Our target is the bacterial cold shock protein CapB, and the binder is a nanobody; each chain is numbered straight through from its first residue.

Target sequence: MDERETGVVKWFNDKKGYGFISRESGKDIFVHYSAIASEGFRSLKEGDRVEFSVKSDDKGQAAADVRKL

Starting binder sequence: QVQLVESGGGLVQAGGSLRLSCAASGSDFKLLAMGWYRQAPGKQREVVATSSYQGDTKYADSVKGRFTISRDNDKNTVDLQMNNLKPEDTADYYCRAREVLLSAKDDPYWGQGTQVTVSS

Backbone model:
Amino acid sequence: MDERETGVVKWFNDKKGYGFISRESGKDIFVHYSAIASEGFRSLKEGDRVEFSVKSDDKGQAAADVRKL
Amino acid sequence: QVQLVESGGGLVQAGGSLRLSCAASGSDFKLLAMGWYRQAPGKQREVVATSSYQGDTKYADSVKGRFTISRDNDKNTVDLQMNNLKPEDTADYYCRAREVLLSAKDDPYWGQGTQVTVSS
């Protein structure tokens, strides 16, 4: 089972479909709108508290399965 | 489209230092994963140092402790500080950029390269 983190949306650009989440520890993490859980809203806004998993590759980390709290 | 321009190459004596710089334009730099690669005559291009878009770094074993990659998101640059240079570091050095979010296919961007020659 993937570990879940919580964070706060730093910003999200609806036109481009991506943004960044501030984390309690670690660097800001990229979030694409397609990673937002389908039964929830597919948009985020500054200040939203979210829960997410982290996917990693050689380019860096991205948020996955993002749910508003 | 990302454009990359390397600078800082040249001739240096063994034991010396050299700082390479790569200026990036045409995309949001903070969304780029950056790297330095090199190719010596007759050899395959190899990774030297990489920086994730978040600034996490990795180094080839042959350069650990001697080379340092750093990025400056304000200047849109990624630099390679090369210390204690050896003749085997002689190569063409290339800057590489990859955008964080792409489709399943990942098209890297390359600079034209800058030549480093280390004399004994």

Everything I'll describe, structures and outcomes alike, was computed rather than measured, by predicting each complex and judging it at the interface.

## Mutant 1: A33L/R98N

The first mutant carried two substitutions. A33, in CDR1, rested against the target's K59. R98, in CDR3, formed a salt bridge with the target's D58 while also lying against K59, a neighbor of like charge.

With A33L/R98N in place, the target was predicted to be engaged much worse than by the starting design, which stayed the incumbent. The model gave no reliable placement for either new side chain, so there were no contacts to interpret. Asparagine is neutral and cannot replace arginine's salt bridge, which may have contributed, but the pair can't be separated.

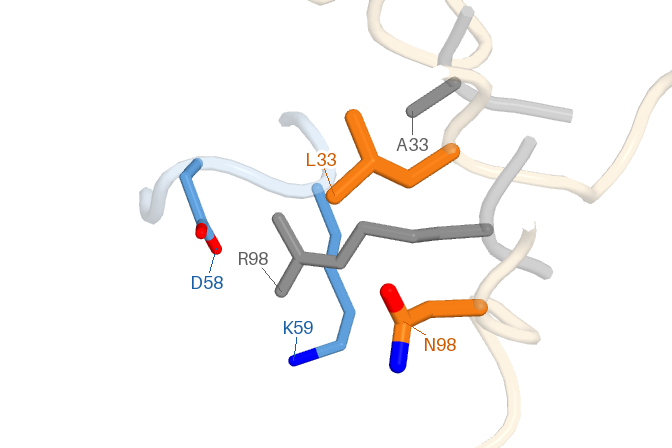
A33L/R98N in close-up, with the old side chains in gray, the new ones in orange and the target's D58 and K59 in blue. In every panel, a dashed line is a polar contact in that particular model; the text follows the consensus of the predictions, so the two can differ.

## Mutant 2: E99Q

Next came a single substitution in CDR3. E99 reached the target through its own backbone, which hydrogen-bonded to K59.

The computed effect of E99Q on the binder's hold on the target: neither tighter nor looser. The incumbent stayed. Q99 kept the same backbone hydrogen bond to K59. That bond doesn't depend on the side chain's charge, which probably explains why losing the charge mattered so little.

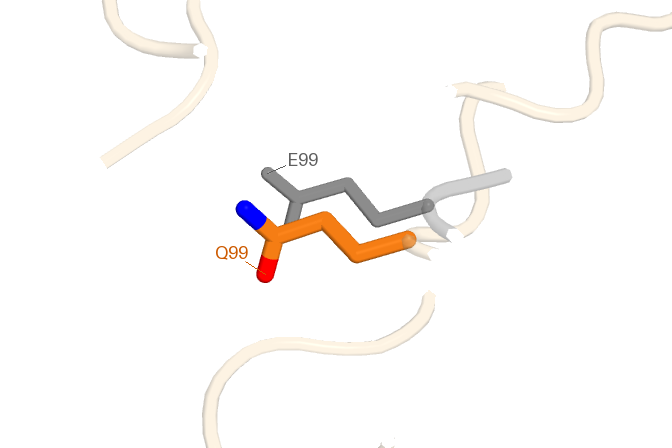
E99Q in close-up, with no target residue near enough to be drawn.

## Mutant 3: K30R/R98L

K30, in CDR1, made only slight contact with the target's W11. R98 was the arginine we met earlier, bridged to D58 and lying against K59.

From what the model said, K30R/R98L likely had no real effect on binding, and the incumbent was kept. R30 now lay against W11, while L98 still rested on K59 but had no charge to offer D58. Perhaps the gain at one position offset the loss at the other; the pair alone can't tell us.

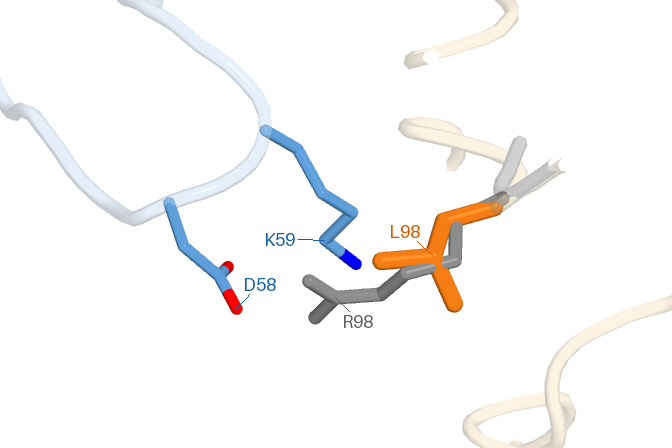
The R98L substitution in close-up, with the target's D58 and K59.

## Mutant 4: L102P

L102, also in CDR3, had no steady contact with the target in the incumbent.

If I had to sum up L102P in a word, it'd be "better", as a prediction. This mutant became the new incumbent, so P102 was carried forward. The proline lay against the target's H32, giving a previously idle position a contact. That added nonpolar contact is a plausible reason for the gain.

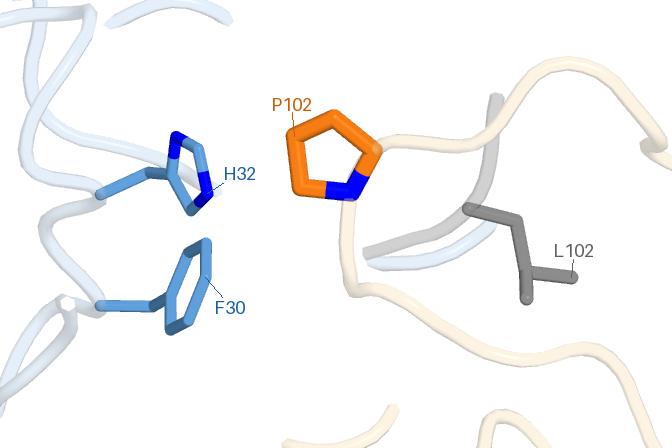
L102P in close-up, with the target's F30 and H32.

## Mutant 5: V100P

V100 sat in CDR3 against the target's F30, a nonpolar side chain on an aromatic ring.

With V100P in place, the target was predicted to be engaged worse than by the incumbent, which therefore stayed. P100 still touched F30, so the listed contacts don't explain the drop. Proline is more rigid than valine, and the loop may have tolerated that poorly here, though that is only a guess.

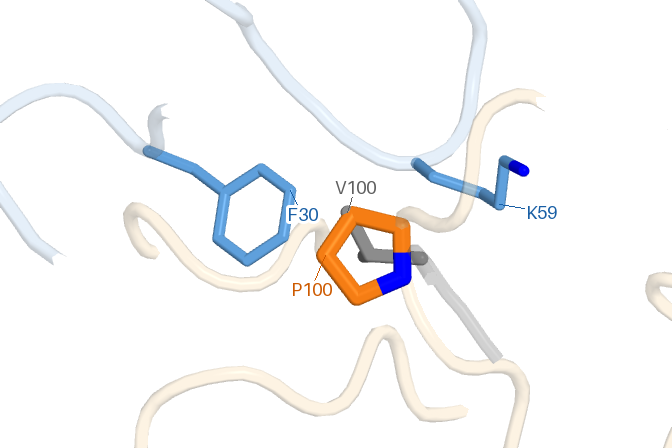
V100P in close-up, with the target's F30 and K59.

## Mutant 6: L31V/Q54W

L31, in CDR1, lay among three target aromatics, Y18, F20 and F30. Q54, in CDR2, was a hub of polar contacts: its backbone hydrogen-bonded to K27, and its side chain bonded to the backbones of D28 and Q61 and to the Q61 side chain, which it also lay against.

The modelled effect of L31V/Q54W on the binder's hold on the target: much looser. The incumbent stayed. Neither new side chain could be placed with confidence. Tryptophan is far bulkier than glutamine and lacks its amide, so it could hardly reproduce those hydrogen bonds, but valine's share of the blame is unknown.

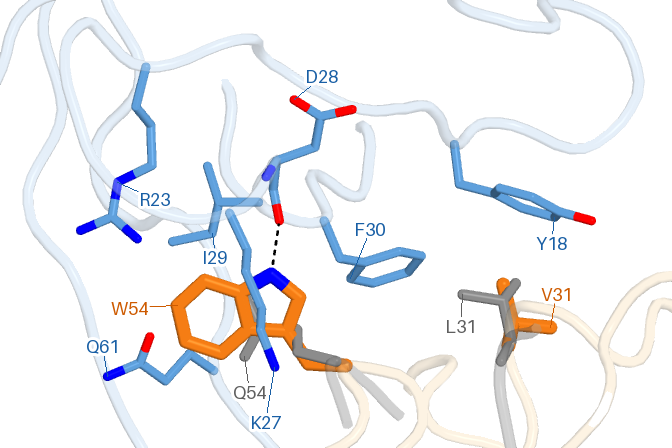
L31V/Q54W in close-up, with the target's Y18, R23, K27, D28, I29, F30 and Q61.

## Mutant 7: D28L

The binder's own D28, in CDR1, hydrogen-bonded to the target's Y18.

From what the model said, D28L likely had no effect on binding, and the incumbent was kept. L28 made only fleeting contact with Y18, and its side chain can't hydrogen-bond. The lost bond was therefore probably worth little to the predicted interface.

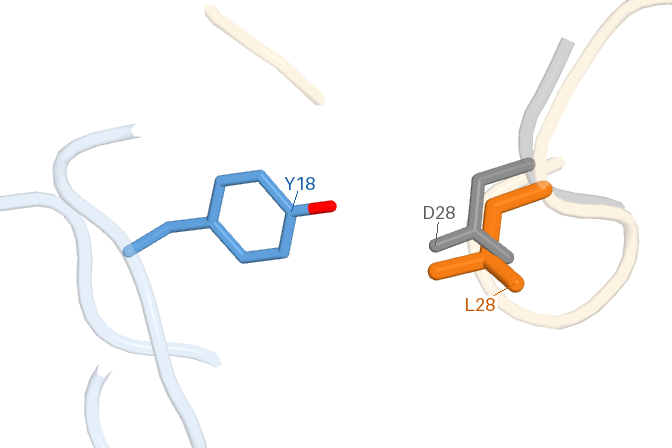
D28L in close-up, with the target's Y18.

## Mutant 8: R98Y

This mutant returned to R98, now as a single substitution. The arginine still had its salt bridge with D58 and its contact with K59.

If I had to sum up R98Y in a word, it'd be "worse", again as a prediction. The incumbent stayed. Y98 kept the contact with K59 but had no positive charge for D58. Losing the salt bridge may have hurt, yet R98L lost it too, alongside K30R, without a clear penalty, so that can't be the whole story.

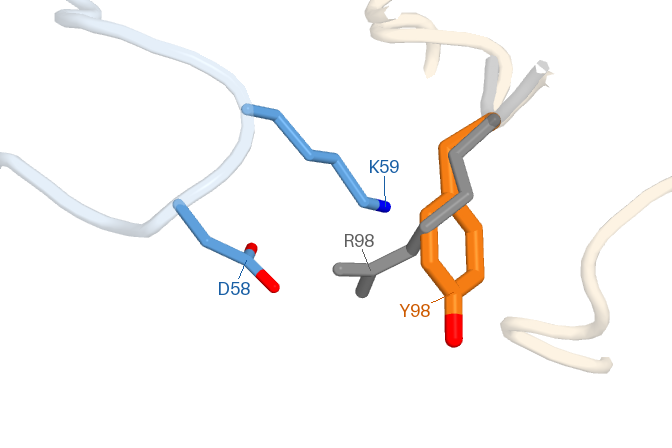
R98Y in close-up, with the target's D58 and K59.

## Mutant 9: Y53F/D106E

Y53, in CDR2, lay against F20, F30, G60 and Q61. Its side chain hydrogen-bonded to the backbones of F30 and Q61, and its backbone paired with that of K59. D106, in CDR3, held a salt bridge with K59.

With Y53F/D106E in place, the target was predicted to be engaged much worse than by the incumbent, which stayed. F53 kept the backbone pairing and touched F30, K59, G60 and Q61, but lost F20 and both side-chain hydrogen bonds. E106 hardly met K59. Elsewhere, L31 lost F20, and Q54 lost its side-chain bonds to D28 and Q61. Phenylalanine has no hydroxyl, which accounts for the bonds missing at 53; how much each substitution cost is unresolved.

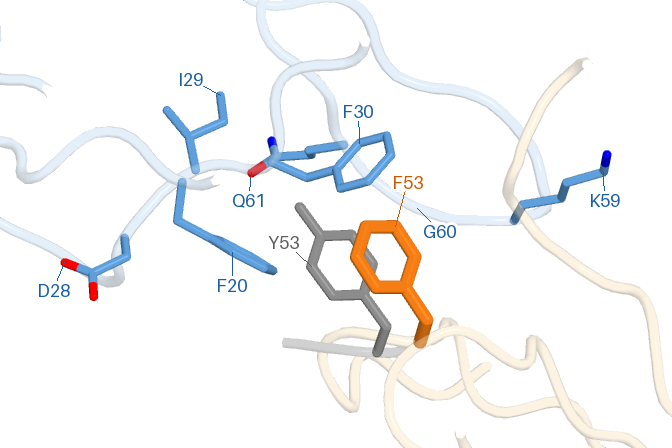
The Y53F substitution in close-up, with the target's F20, D28, I29, F30, K59, G60 and Q61.

## Mutant 10: V100Q/P102A

Here V100, against F30, and P102, against H32, were replaced together.

The computed effect of V100Q/P102A on the binder's hold on the target: looser. The incumbent stayed. Q100 still touched F30. A102 lost H32 but gained a backbone hydrogen bond to K59, while the K59 contacts of E99 and D106 disappeared. A polar side chain against F30 and a smaller one near H32 are both plausible causes, and this mutant doesn't separate them.

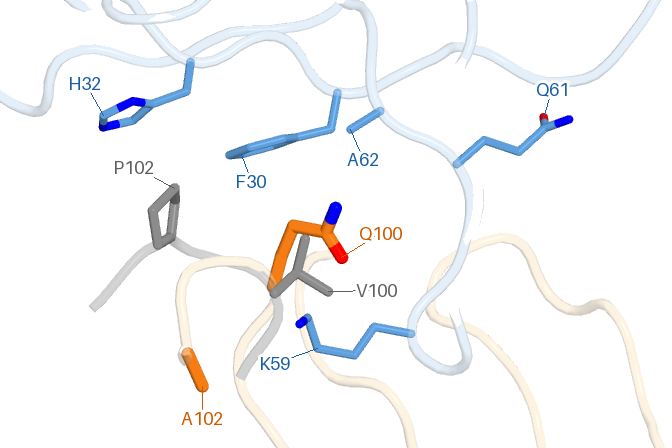
V100Q/P102A in close-up, with the target's F30, H32, K59, Q61 and A62.

## Mutant 11: V100E

The same valine, still resting on F30, was next exchanged for an acid.

From what the model said, V100E likely diminished binding, so the incumbent was kept. E100 held on to F30 but brought its negative charge close to the target's D57, also negative. Repulsion between the two probably contributed.

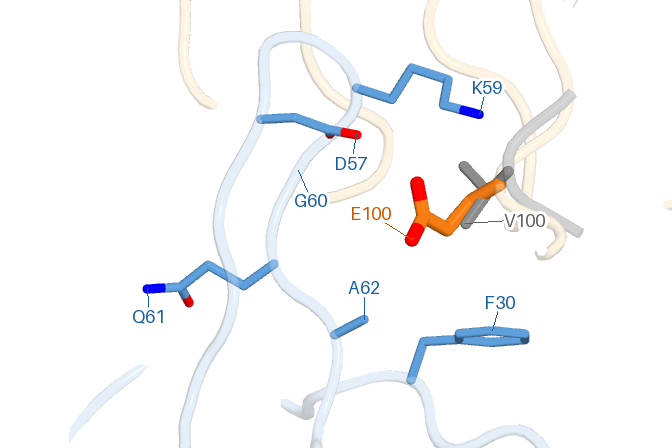
V100E in close-up, with the target's F30, D57, K59, G60, Q61 and A62.

## Mutant 12: V100I

One more single substitution at V100, whose only listed contact was F30.

If I had to sum up V100I in a word, it'd be "better", as predictions go. It became the new incumbent, carrying I100 alongside P102. I100 touched both F30 and K59. Isoleucine is slightly larger than valine and just as nonpolar, which likely let it cover more of the target.

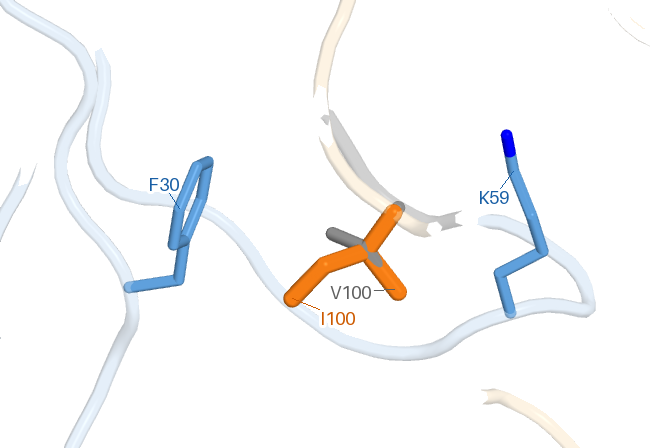
V100I in close-up, with the target's F30 and K59.

## Mutant 13: L31K/I100T

L31 still lay among Y18, F20 and F30, and I100 now rested on F30 and K59.

With L31K/I100T in place, the target was predicted to be engaged much worse than by the incumbent, which stayed. K31 kept Y18 and F30 but lost F20; T100 kept F30 but lost K59; and the neighboring L101 lost F30. Both substitutions put more polar side chains against an aromatic surface, a likely reason for the drop, though their shares can't be told apart.

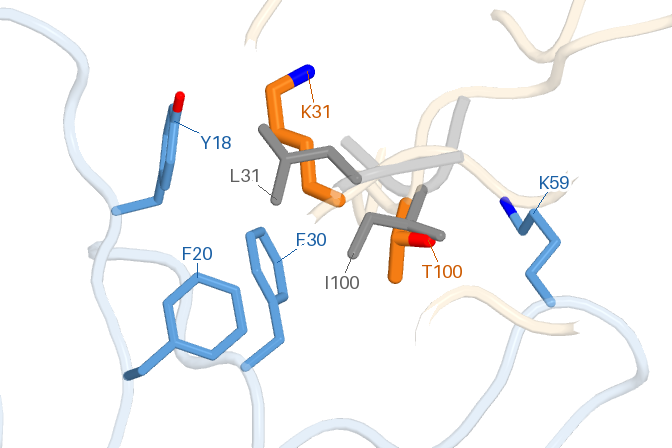
L31K/I100T in close-up, with the target's Y18, F20, F30 and K59.

## Mutant 14: K30Q/L31I

Two neighbors in CDR1 changed together: K30, by now lying against W11, and L31, among its three aromatics.

The modelled effect of K30Q/L31I on the binder's hold on the target: tighter. This mutant became the incumbent, with Q30 and I31 both carried forward. Q30 exchanged W11 for F20, while I31 kept Y18, F20 and F30. The contacts shifted more than they grew, so they don't clearly explain the gain or show which substitution brought it.

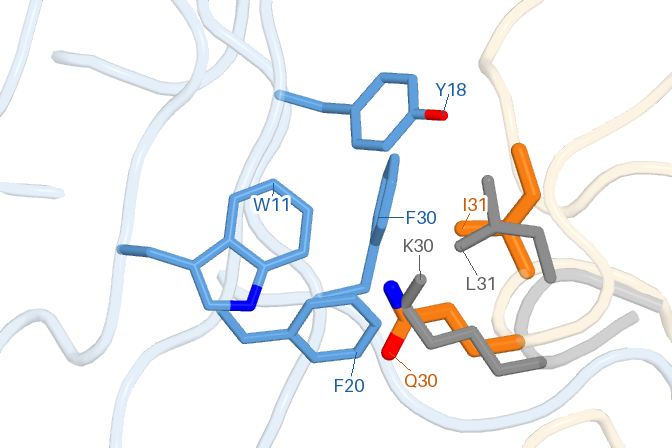
K30Q/L31I in close-up, with the target's W11, Y18, F20 and F30.

## Mutant 15: I31V/I100L

Both isoleucines were then replaced: I31, on Y18, F20 and F30, and I100, on F30 and K59.

From what the model said, I31V/I100L likely diminished binding, and the incumbent stayed. V31 and L100 touched exactly the same target residues as before, so the contact list offers no explanation. Valine is smaller than isoleucine and may have filled the space less well, but the leucine could equally be at fault.

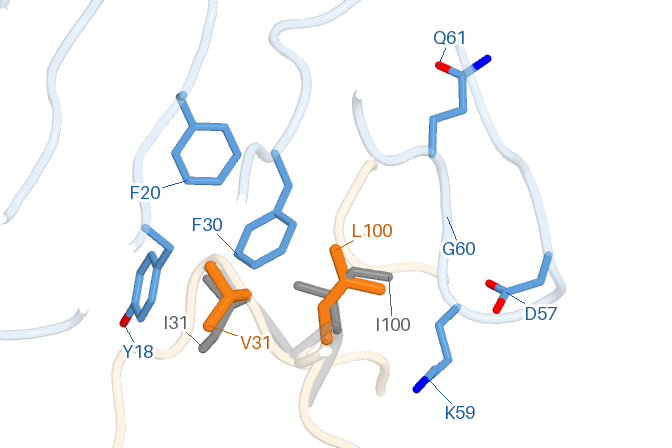
I31V/I100L in close-up, with the target's Y18, F20, F30, D57, K59, G60 and Q61.

## Mutant 16: D28R/G55I

The last mutant paired D28, hydrogen-bonded to Y18, with G55 in CDR2, which only grazed K27.

If I had to sum up D28R/G55I in a word, it'd be "worse", and by a wide margin in the prediction. The incumbent stayed. Neither new side chain was placed reliably, so the cause is unclear. D28L had been tolerated, so losing the aspartate's hydrogen bond is unlikely to be enough by itself.

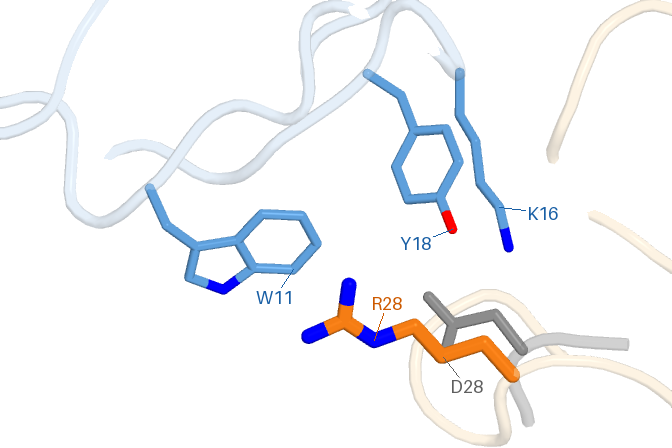
The D28R substitution in close-up, with the target's W11, K16 and Y18.

## Where it ended

The best design overall was therefore mutant 14, carrying K30Q, L31I, V100I and L102P. It was predicted to bind far better than the starting design.

Final binder sequence: QVQLVESGGGLVQAGGSLRLSCAASGSDFQILAMGWYRQAPGKQREVVATSSYQGDTKYADSVKGRFTISRDNDKNTVDLQMNNLKPEDTADYYCRAREILPSAKDDPYWGQGTQVTVSS

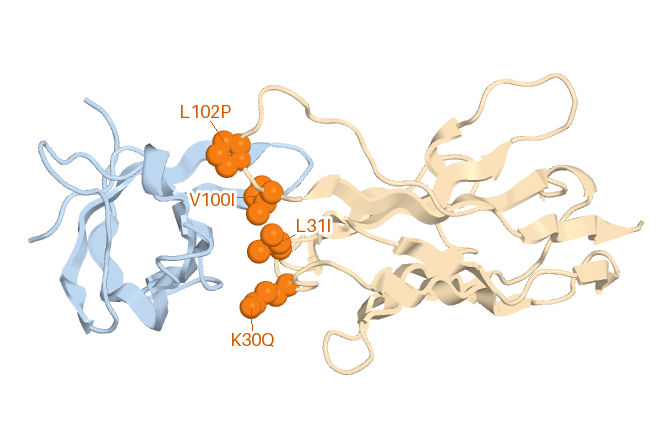
The whole final complex, target in pale blue and binder in pale orange, with the side chains that differ from the start shown as orange spheres.

## What this target wants

The predictions favor a nonpolar core facing the target's Y18, F20 and F30. At binder position 31, isoleucine or leucine served well; lysine and valine appeared only in weaker pairs. Position 100 favored isoleucine. Valine was serviceable, but proline and glutamate each did worse alone, and glutamine, threonine and leucine did worse in company. Acid is best avoided there, with the target's D57 close by. At 102, proline against H32 was favored over leucine.

Around that core, polar contacts appear to matter. Y53 and Q54 are best kept, since both hydrogen-bond to the target's backbone, though each was tested only in a pair. D56 and D106 offer negative charge to K27 and K59; D56 was never varied, and D106 only alongside Y53. R98 suits D58, but the evidence is mixed: tyrosine did worse, while leucine, paired with K30R, broke even.

Some positions looked forgiving. E99 could lose its charge, and D28 could become leucine. Glutamine at 30 came with a gain, but only together with I31.